Tuning a nanobody against glutaredoxin-related protein 5

The target is mitochondrial glutaredoxin-related protein 5 from Pancrustacea: MAGLIRQVFRSNFTQRLPVALAQSHRFFSAEGNAPQTFTKEVLQKLVNTNKVVVFMKGNPEAPRCGFSNAVVQILRMHGVQYDAHDVLQSDELREKIKEFSEWPTIPQVFINGEFVGGCDILLQIHQSGDLIEELKKVGIESLLLQEANETDNKKEGK

The starting nanobody, numbered sequentially rather than by an antibody scheme, is: QVQLQESGGGLVQPGGSLRLSCAASGFTFRKADMSWVRQAPGEGREWVSSIGGRFNITWYADSVKGRFTIARDNVKNTLYLLMDSLKSDDTAVYYCAKGGGGSDLGVFRYWGQGTQVTVSS

This is the structural model for those sequences.
């Protein structure tokens, strides 16, 4: 199942839109219908558009695999706003982002334009507390840190 | 330019141990995920193990888990594979590759020339 999850979901999502539009509609210029090629330069710009950028199966409201869902839940716990790109909308994006990161699986998480890891790495740094430090480096204060500070303030306030 | 050079292969008896090294240059080693991949005679390439660059996280193929240990020295820019309890099935050319782990070898752009490991009775 895990090794086959990415194959099972890909075909179902291209049915709703023309193949070219479904594969690249999020990046179209004013011309609307031109397919977008995911060169290294395009992907570099894409991962630099926000402090946190995620490539996943599905979207944050409807993840299409358990690994992508786990990343969404971790980032939600930390209160992180991020750009999400659904690789099931474009086979080219799915292949090219793996080449770009030199990482063979989806999801993929980028912080400040640099590849951090997939589901396994994000989970481990979440559990160790290293994710809080990575987010702090880009000016994001984790909700988990805010909750800890609020607890300390209540103790001192008495 | 990226350069990877493996060493440490050789002939070893079943149950024996061997340490492979991969000297790396031409990139920021400490930031890169690194992998070992092997190719047995007449077979395709098989991913063996990976180690992350930013965090102390390792991955292993099921066939080597518990017997092989991947490690890195970011001062010497060197990747290691410590192989214990070697079996005849482990006979292969072992390659160092730049990139992170999993069975999809198409993501690896940079490879070493390989070092031969032979496990024979």
């Amino acid at each position: 199942m895990a090794g086959l999850i990415r194959q099972v979901f890909r075909s179902n999502f291209t049915q709703r839109l023309p193949v070219a539009l479904a594969q690249s509609h999020r990046f179209f210029s004013a011309e609307g219908n031109a397919p977008q090629t995911f060169t290294k330069e395009v992907l570099q710009k894409l991962v630099n558009t926000n402090k946190v950028v995620v490539f996943m199966k599905g979207n944050p409201e409807a993840p299409r695999c358990g690994f992508s869902n786990a990343v969404v839940q971790i980032l939600r716990m930390h209160g992180v706003q991020y750009d999400a790109h659904d690789v099931l909308q474009s086979d080219e994006l799915r292949e090219k982002i793996k080449e770009f990161s030199e990482w063979p699986t989806i999801p993929q998480v980028f912080i400040n334009g640099e590849f951090v890891g997939g589901c396994d790495i994000l989970l481990q740094i979440h559990q160790s507390g290293d994710l809080i430090e990575e987010l702090k480096k880009v000016g994001i204060e984790s909700l988990l840190l805010q909750e800890a500070n609020e607890t300390d303030n209540k103790k001192e306030g008495k | 330019q990226v350069q990877l050079q493996e060493s440490g292969g050789g002939l070893v008896q079943p149950g024996g141990s061997l340490r492979l090294s991969c000297a790396a240059s031409g990139f920021t080693f400490r930031k890169a995920d690194m992998s070992w991949v092997r190719q047995a005679p007449g077979e395709g390439r098989e991913w063996v193990s990976s180690i992350g660059g930013r965090f102390n996280i390792t991955w292993y193929a099921d066939s080597v888990k518990g017997r092989f240990t991947i490690a890195r020295d970011n001062v010497k820019n060197t990747l290691y594979l410590l192989m214990d309890s070697l079996k005849s099935d482990d006979t292969a050319v072992y390659y160092c590759a730049k990139g992170g782990g999993g069975s999809d070898l198409g993501v690896f752009r940079y490879w070493g020339q390989g070092t031969q490991v032979t496990v024979s009775s």

However plausible they look, all the structures and binding effects here are computed predictions, not measurements.

Does a mutant combining D33T, G52F and L105I gain or lose affinity compared with the starting design? It gains a great deal of predicted affinity and becomes the baseline. The binder's Gly52 has no stable contact, whereas Phe52 lies against the target's Trp103, Phe115, Val116, Gly117 and Ile121. Thr33 only grazes Trp103, which Asp33 rested against, and binder position 105 has no lasting contact before or after. An aromatic ring covering a largely hydrophobic patch is an attractive explanation, but with three substitutions made together, none can take the credit alone.

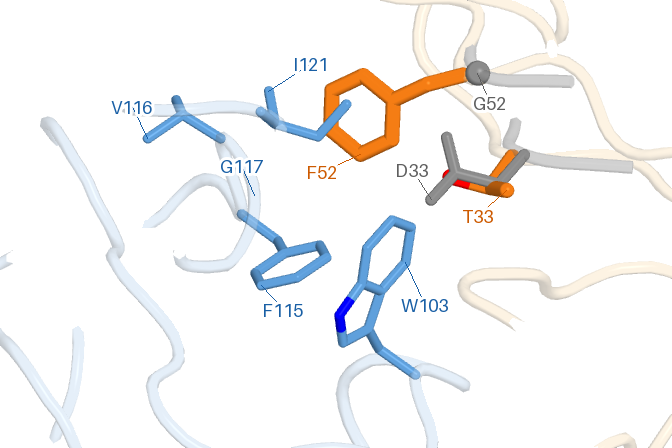
G52F and D33T, with old side chains in gray, new ones in orange, and the target's Trp103, Phe115, Val116, Gray117 and Ile121 in blue. Only one of the repeated predictions is pictured each time, with dashes for its possible hydrogen bonds; the description keeps to bonds found in a majority of the models.

Does the R54S, I57L and G101H mutant bind better than this baseline? No, predicted binding declines sharply. In the baseline, the binder's Arg54 forms salt bridges with the target's Glu114 and Glu134, and its Ile57 sits against Ile121 and Gln124. The mutant cannot be placed reliably on the target. Losing a positive charge beside two glutamates may hurt, though the other substitutions could contribute too.

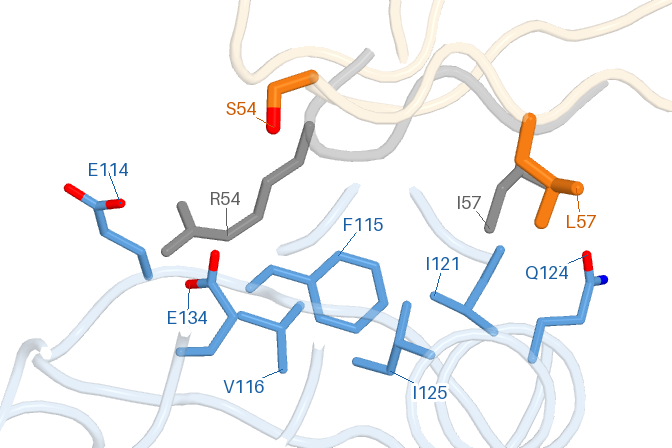
I57L and R54S, overlaid on the baseline pose near the target's Glu114, Ile121, Gln124 and Glu134.

Would F55V help or hurt the interaction? It is predicted to hurt badly. Phe55, in the binder's CDR2 loop, touches the target's Val116, Ile121, Ile125 and Glu134, and with valine there, no convincing complex emerges. Valine is hydrophobic too, so the site probably needs the reach and broad face of a ring.

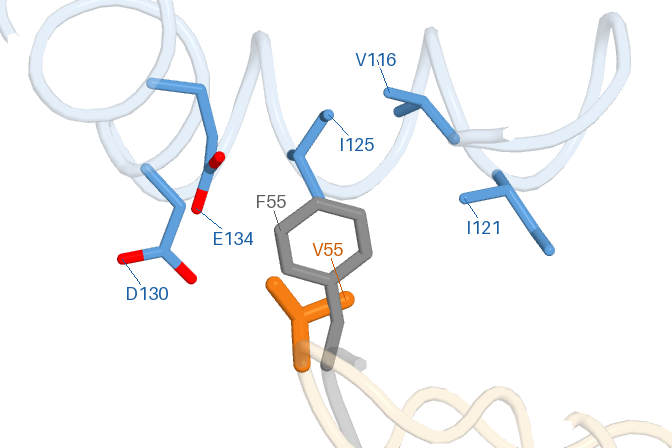
F55V beside the target's Val116, Ile121, Ile125, Asp130 and Glu134.

What does F52V do to complex formation? It is predicted to disfavour it. Of the target patch that Phe52 covers, Val52 reaches only Ile121, giving up Trp103 and the strand from Phe115 to Gly117. The binder's Val107 also loses Trp103, and its Arg54 loses Val116. In this setting, the smaller side chain seems to leave too much of the patch uncovered.

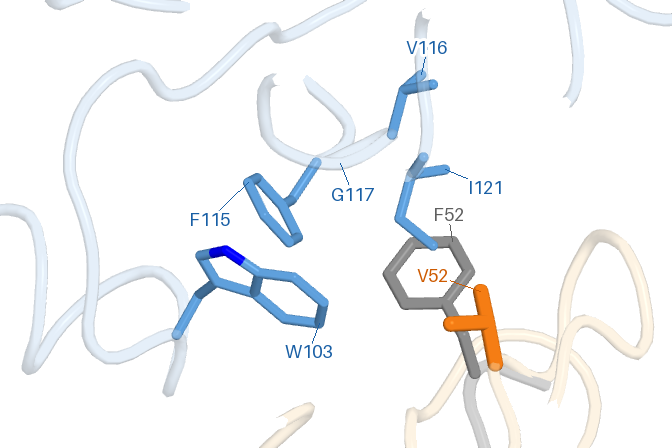
F52V with the target's Trp103, Phe115, Val116, Gly117 and Ile121.

Does G100W improve or worsen binding? It worsens modelled binding. This CDR3 position keeps its backbone hydrogen bond to the target's Glu102, and the new ring adds contacts with Trp103 and Pro104. The binder's Arg109 even gains a salt bridge to Glu99. However, the binder's Phe52, Asp104 and Val107 lose touch with the target's Gly117, Pro104 and Glu102, respectively. Making room for tryptophan may disturb the existing fit by more than the new contacts repay.

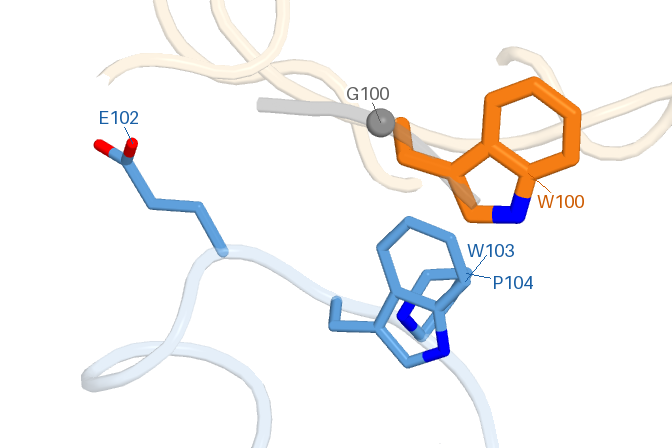
G100W next to the target's Glu102, Trp103 and Pro104.

Would G53I be worth keeping? Yes, predicted binding improves, and it joins the baseline. Neither glycine nor isoleucine makes a lasting target contact here, and the neighbouring Arg54 stops touching the target's Val116, so the contacts do not explain the gain. Replacing a flexible glycine might steady CDR2, but that is conjecture.

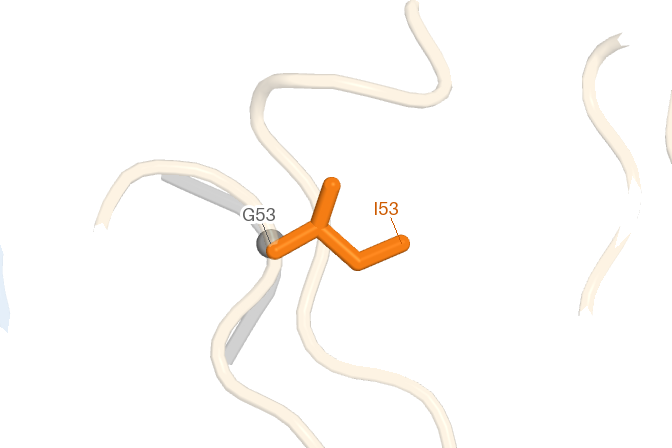
G53I in the binder, with no target residue near enough to draw.

With Ile53 in place, does F52V gain or lose affinity? Neither; predicted affinity is roughly conserved, and the baseline keeps Phe52. Valine again gives up the target's strand from Phe115 to Gly117, but this time it holds Trp103 as well as Ile121. That hints that Trp103 is the more valuable partner, and it shows how the same substitution can fare differently once a neighbour changes.

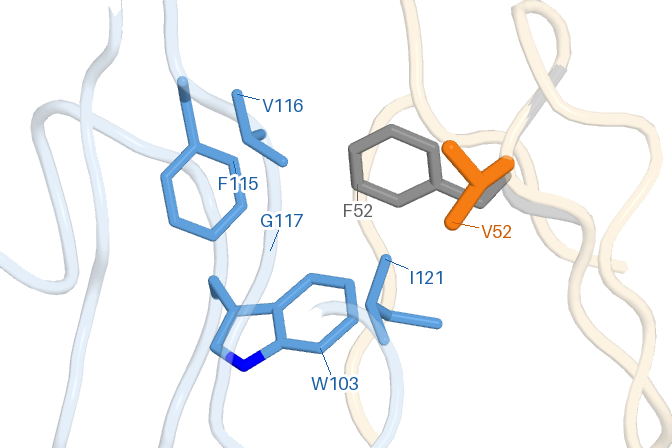
F52V in the Ile53 background, with the target's Trp103, Phe115, Val116, Gly117 and Ile121.

Does V107E give better binding than the baseline? No, computed binding falls steeply. Val107 in CDR3 nestles against the target's Lys98, Glu102, Trp103 and Pro104, while glutamate holds none of them. The binder's Asp104 also loses the target's Pro104, and a new hydrogen bond from binder Trp59 to target Asp120 does not make up the difference. A charged group is costly to bury, and the target's Glu102 may well repel this one.

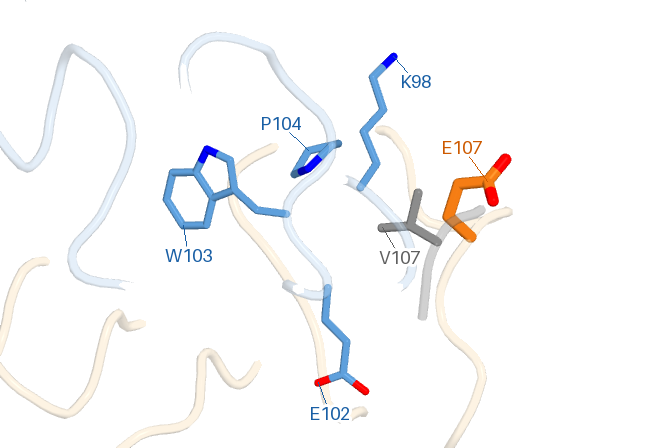
V107E and the target's Lys98, Glu102, Trp103 and Pro104.

Would F52L help or hurt? The prediction is that it hurts. Leu52 touches only the target's Ile121, losing Trp103 and the strand. This fits both valine mutants: an aliphatic residue at position 52 falls behind when it misses Trp103 and keeps pace when it reaches it. Phenylalanine appears to be the more dependable way to span Trp103 and Ile121.

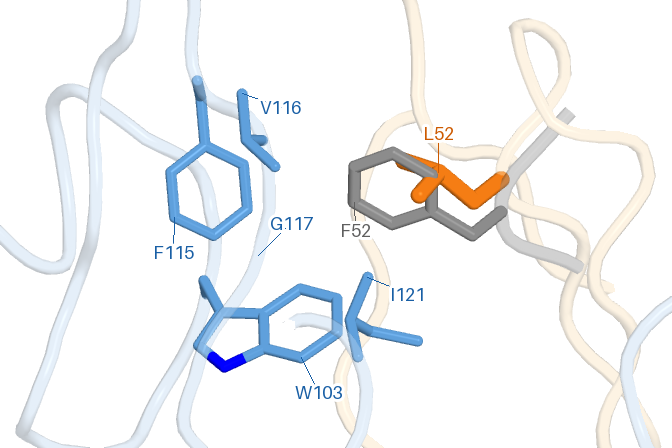
F52L alongside the target's Trp103, Phe115, Val116, Gly117 and Ile121.

How does I57V affect complex formation? The complex is predicted to be less favoured. The binder's Ile57 leans on Ile121 and Gln124, about a turn apart on a target helix, while Val57 retains only Gln124. The side chains differ by a single carbon, which apparently supplies the reach for hydrophobic contact with Ile121.

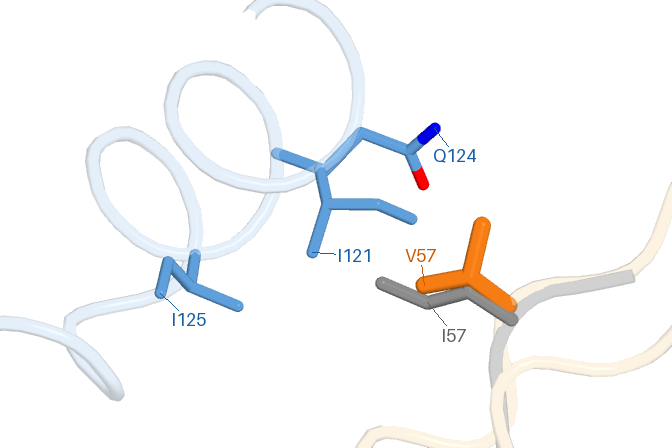
I57V beside the target's Ile121, Gln124 and Ile125.

Do K31N, F52W and D104I together improve or worsen binding? They worsen predicted binding greatly. In the baseline, the binder's Lys31 touches the target's Glu114, its Phe52 covers the patch around Trp103, and its Asp104 rests on Pro104. The mutant has no trustworthy bound arrangement to compare. Tryptophan may be too bulky for position 52, but its effect cannot be separated from the other two.

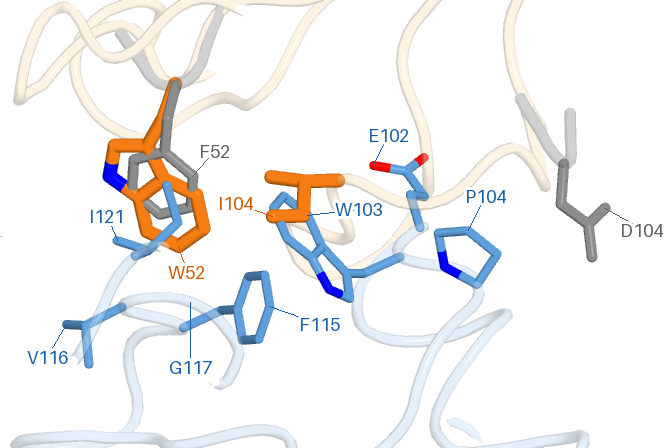
F52W and D104I, superimposed on the baseline pose with target residues including Trp103, Pro104, Phe115 and Ile121.

Would the combination of R54A, I57F and G101I be worth adopting? No, binding is expected to be much weaker. The binder loses the arginine that pairs with the target's Glu134, although that also removes a positive charge from beside the target's Lys137. It adds bulk at position 57, against the target helix, and at position 101, where glycine just brushes the target's Trp103, Pro104 and Thr105. Its placement is too uncertain to read new contacts. These three positions have now fared poorly together twice, without revealing which matters most.

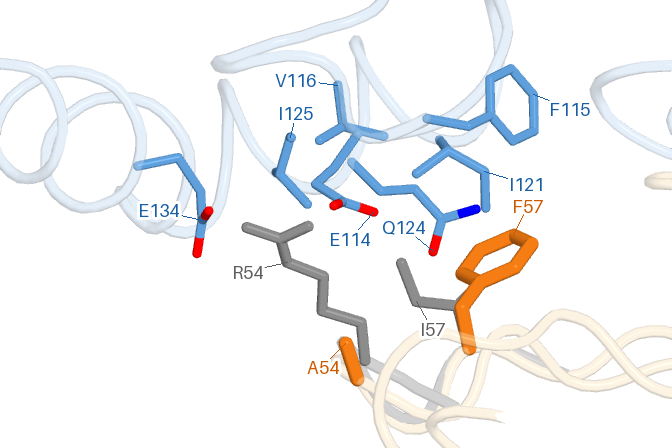
I57F and R54A, laid over the baseline pose near the target's Glu114, Ile121, Gln124 and Glu134.

Does the F55Y mutant bind better than the baseline? No, predicted binding is on a par, so Phe55 stays. Tyrosine preserves the contacts with the target's Ile121, Ile125 and Glu134, reaches Asp130, and hydrogen bonds to Glu134. Set beside F55V, this suggests that the ring does the main work. The new hydrogen bond may only repay the cost of taking the hydroxyl out of water.

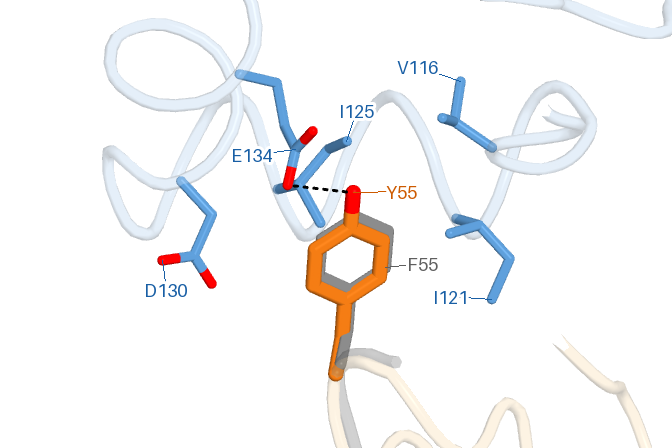
F55Y with the target's Val116, Ile121, Ile125, Asp130 and Glu134.

Would W59N help or hurt the interaction? It is predicted to help, and it is carried into the baseline. The binder's Trp59 lies against the target's Trp103 and Ile121, whereas Asn59 has no persistent contact, so the contacts alone do not account for the gain. Since Phe52 touches both of those residues, a second large ring there may be redundant or crowding.

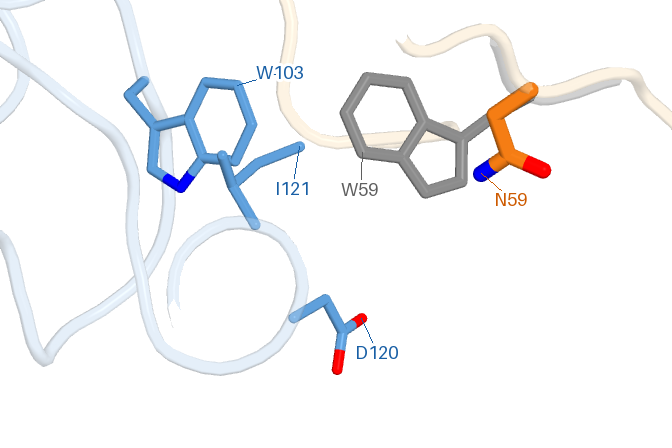
W59N near the target's Trp103, Asp120 and Ile121.

What is the effect of D104L on complex formation? It is predicted to be unfavourable. At this binder position, aspartate and leucine both rest on the target's Pro104, and no changed contact explains the decline. Perhaps the site is partly exposed to water, which would suit aspartate better.

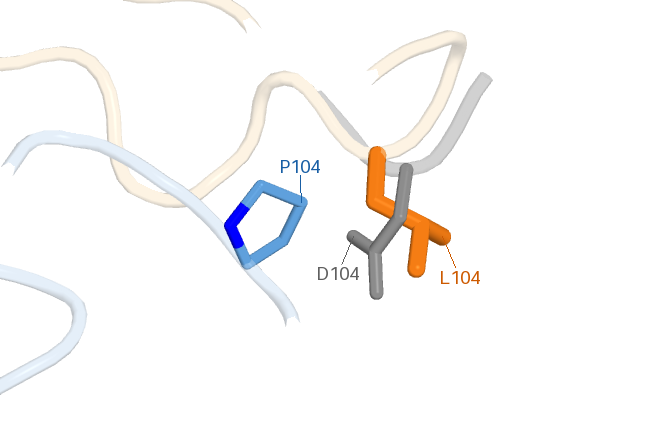
The binder's D104L substitution beside the target's Pro104.

Do K31W, V107K and Y110T improve or worsen binding? They make computed binding far worse. In the baseline, the binder's Lys31 forms a salt bridge with the target's Glu114, its Val107 sits among Lys98, Glu102, Trp103 and Pro104, and its Tyr110 skims Glu102. No credible binding geometry is found for the mutant. A charge at position 107 is a reasonable suspect after V107E, but the lost salt bridge or the tyrosine substitution could also matter.

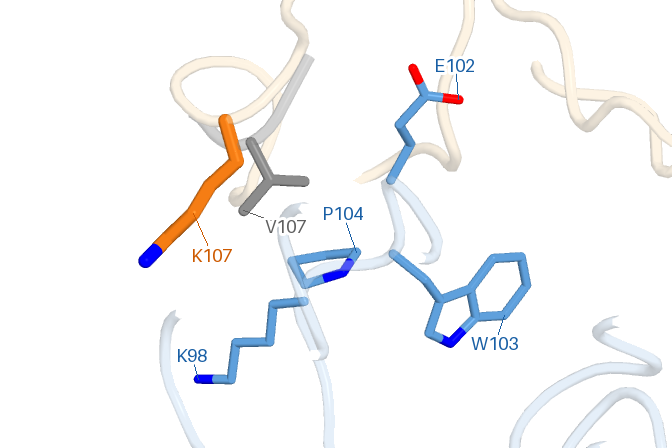
V107K, mapped onto the baseline pose with the target's Lys98, Glu102, Trp103 and Pro104.

The best design overall carries D33T, G52F, G53I, W59N and L105I, and is predicted to bind far better than the start, with a confidently modelled interface. Its sequence is: QVQLQESGGGLVQPGGSLRLSCAASGFTFRKATMSWVRQAPGEGREWVSSIFIRFNITNYADSVKGRFTIARDNVKNTLYLLMDSLKSDDTAVYYCAKGGGGSDIGVFRYWGQGTQVTVSS

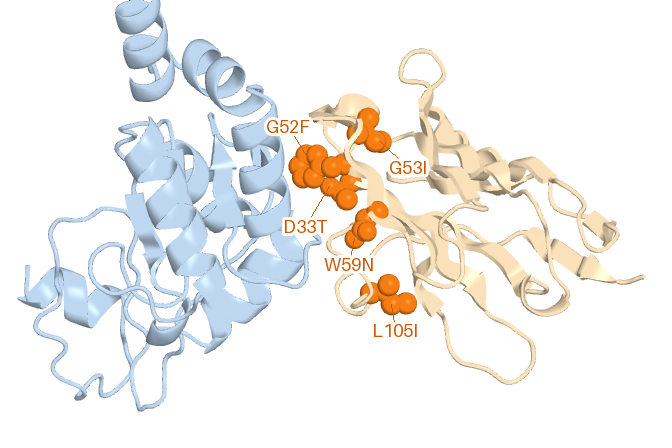
The whole final complex, with the target in pale blue, the binder in pale orange and the side chains that differ from the start as orange spheres.

For this target, the predictions favour well-fitted hydrophobic side chains over the surface formed by its Trp103, Val116, Ile121 and Ile125. CDR2 supplies most of them: phenylalanine at 52 to span Trp103 and Ile121, phenylalanine or tyrosine at 55, and isoleucine at 57 to reach Ile121. CDR3 adds a compact, uncharged valine at 107 beside the target's Trp103 and Pro104. Around these, the binder's Lys31, Arg54 and Lys98 pair with the target's Glu114, Glu134 and Glu102, respectively, though none of those salt bridges is tested alone. Isoleucine at 53 and asparagine at 59 are also preferred, despite making no stable contact.

The predictions argue against shrinking binder positions 55 or 57 to valine, or putting leucine at 52 or 104, tryptophan at 100 or glutamate at 107. They also caution against chasing contacts for their own sake: adding a tryptophan at 100 weakens predicted binding, while removing the one at 59 strengthens it.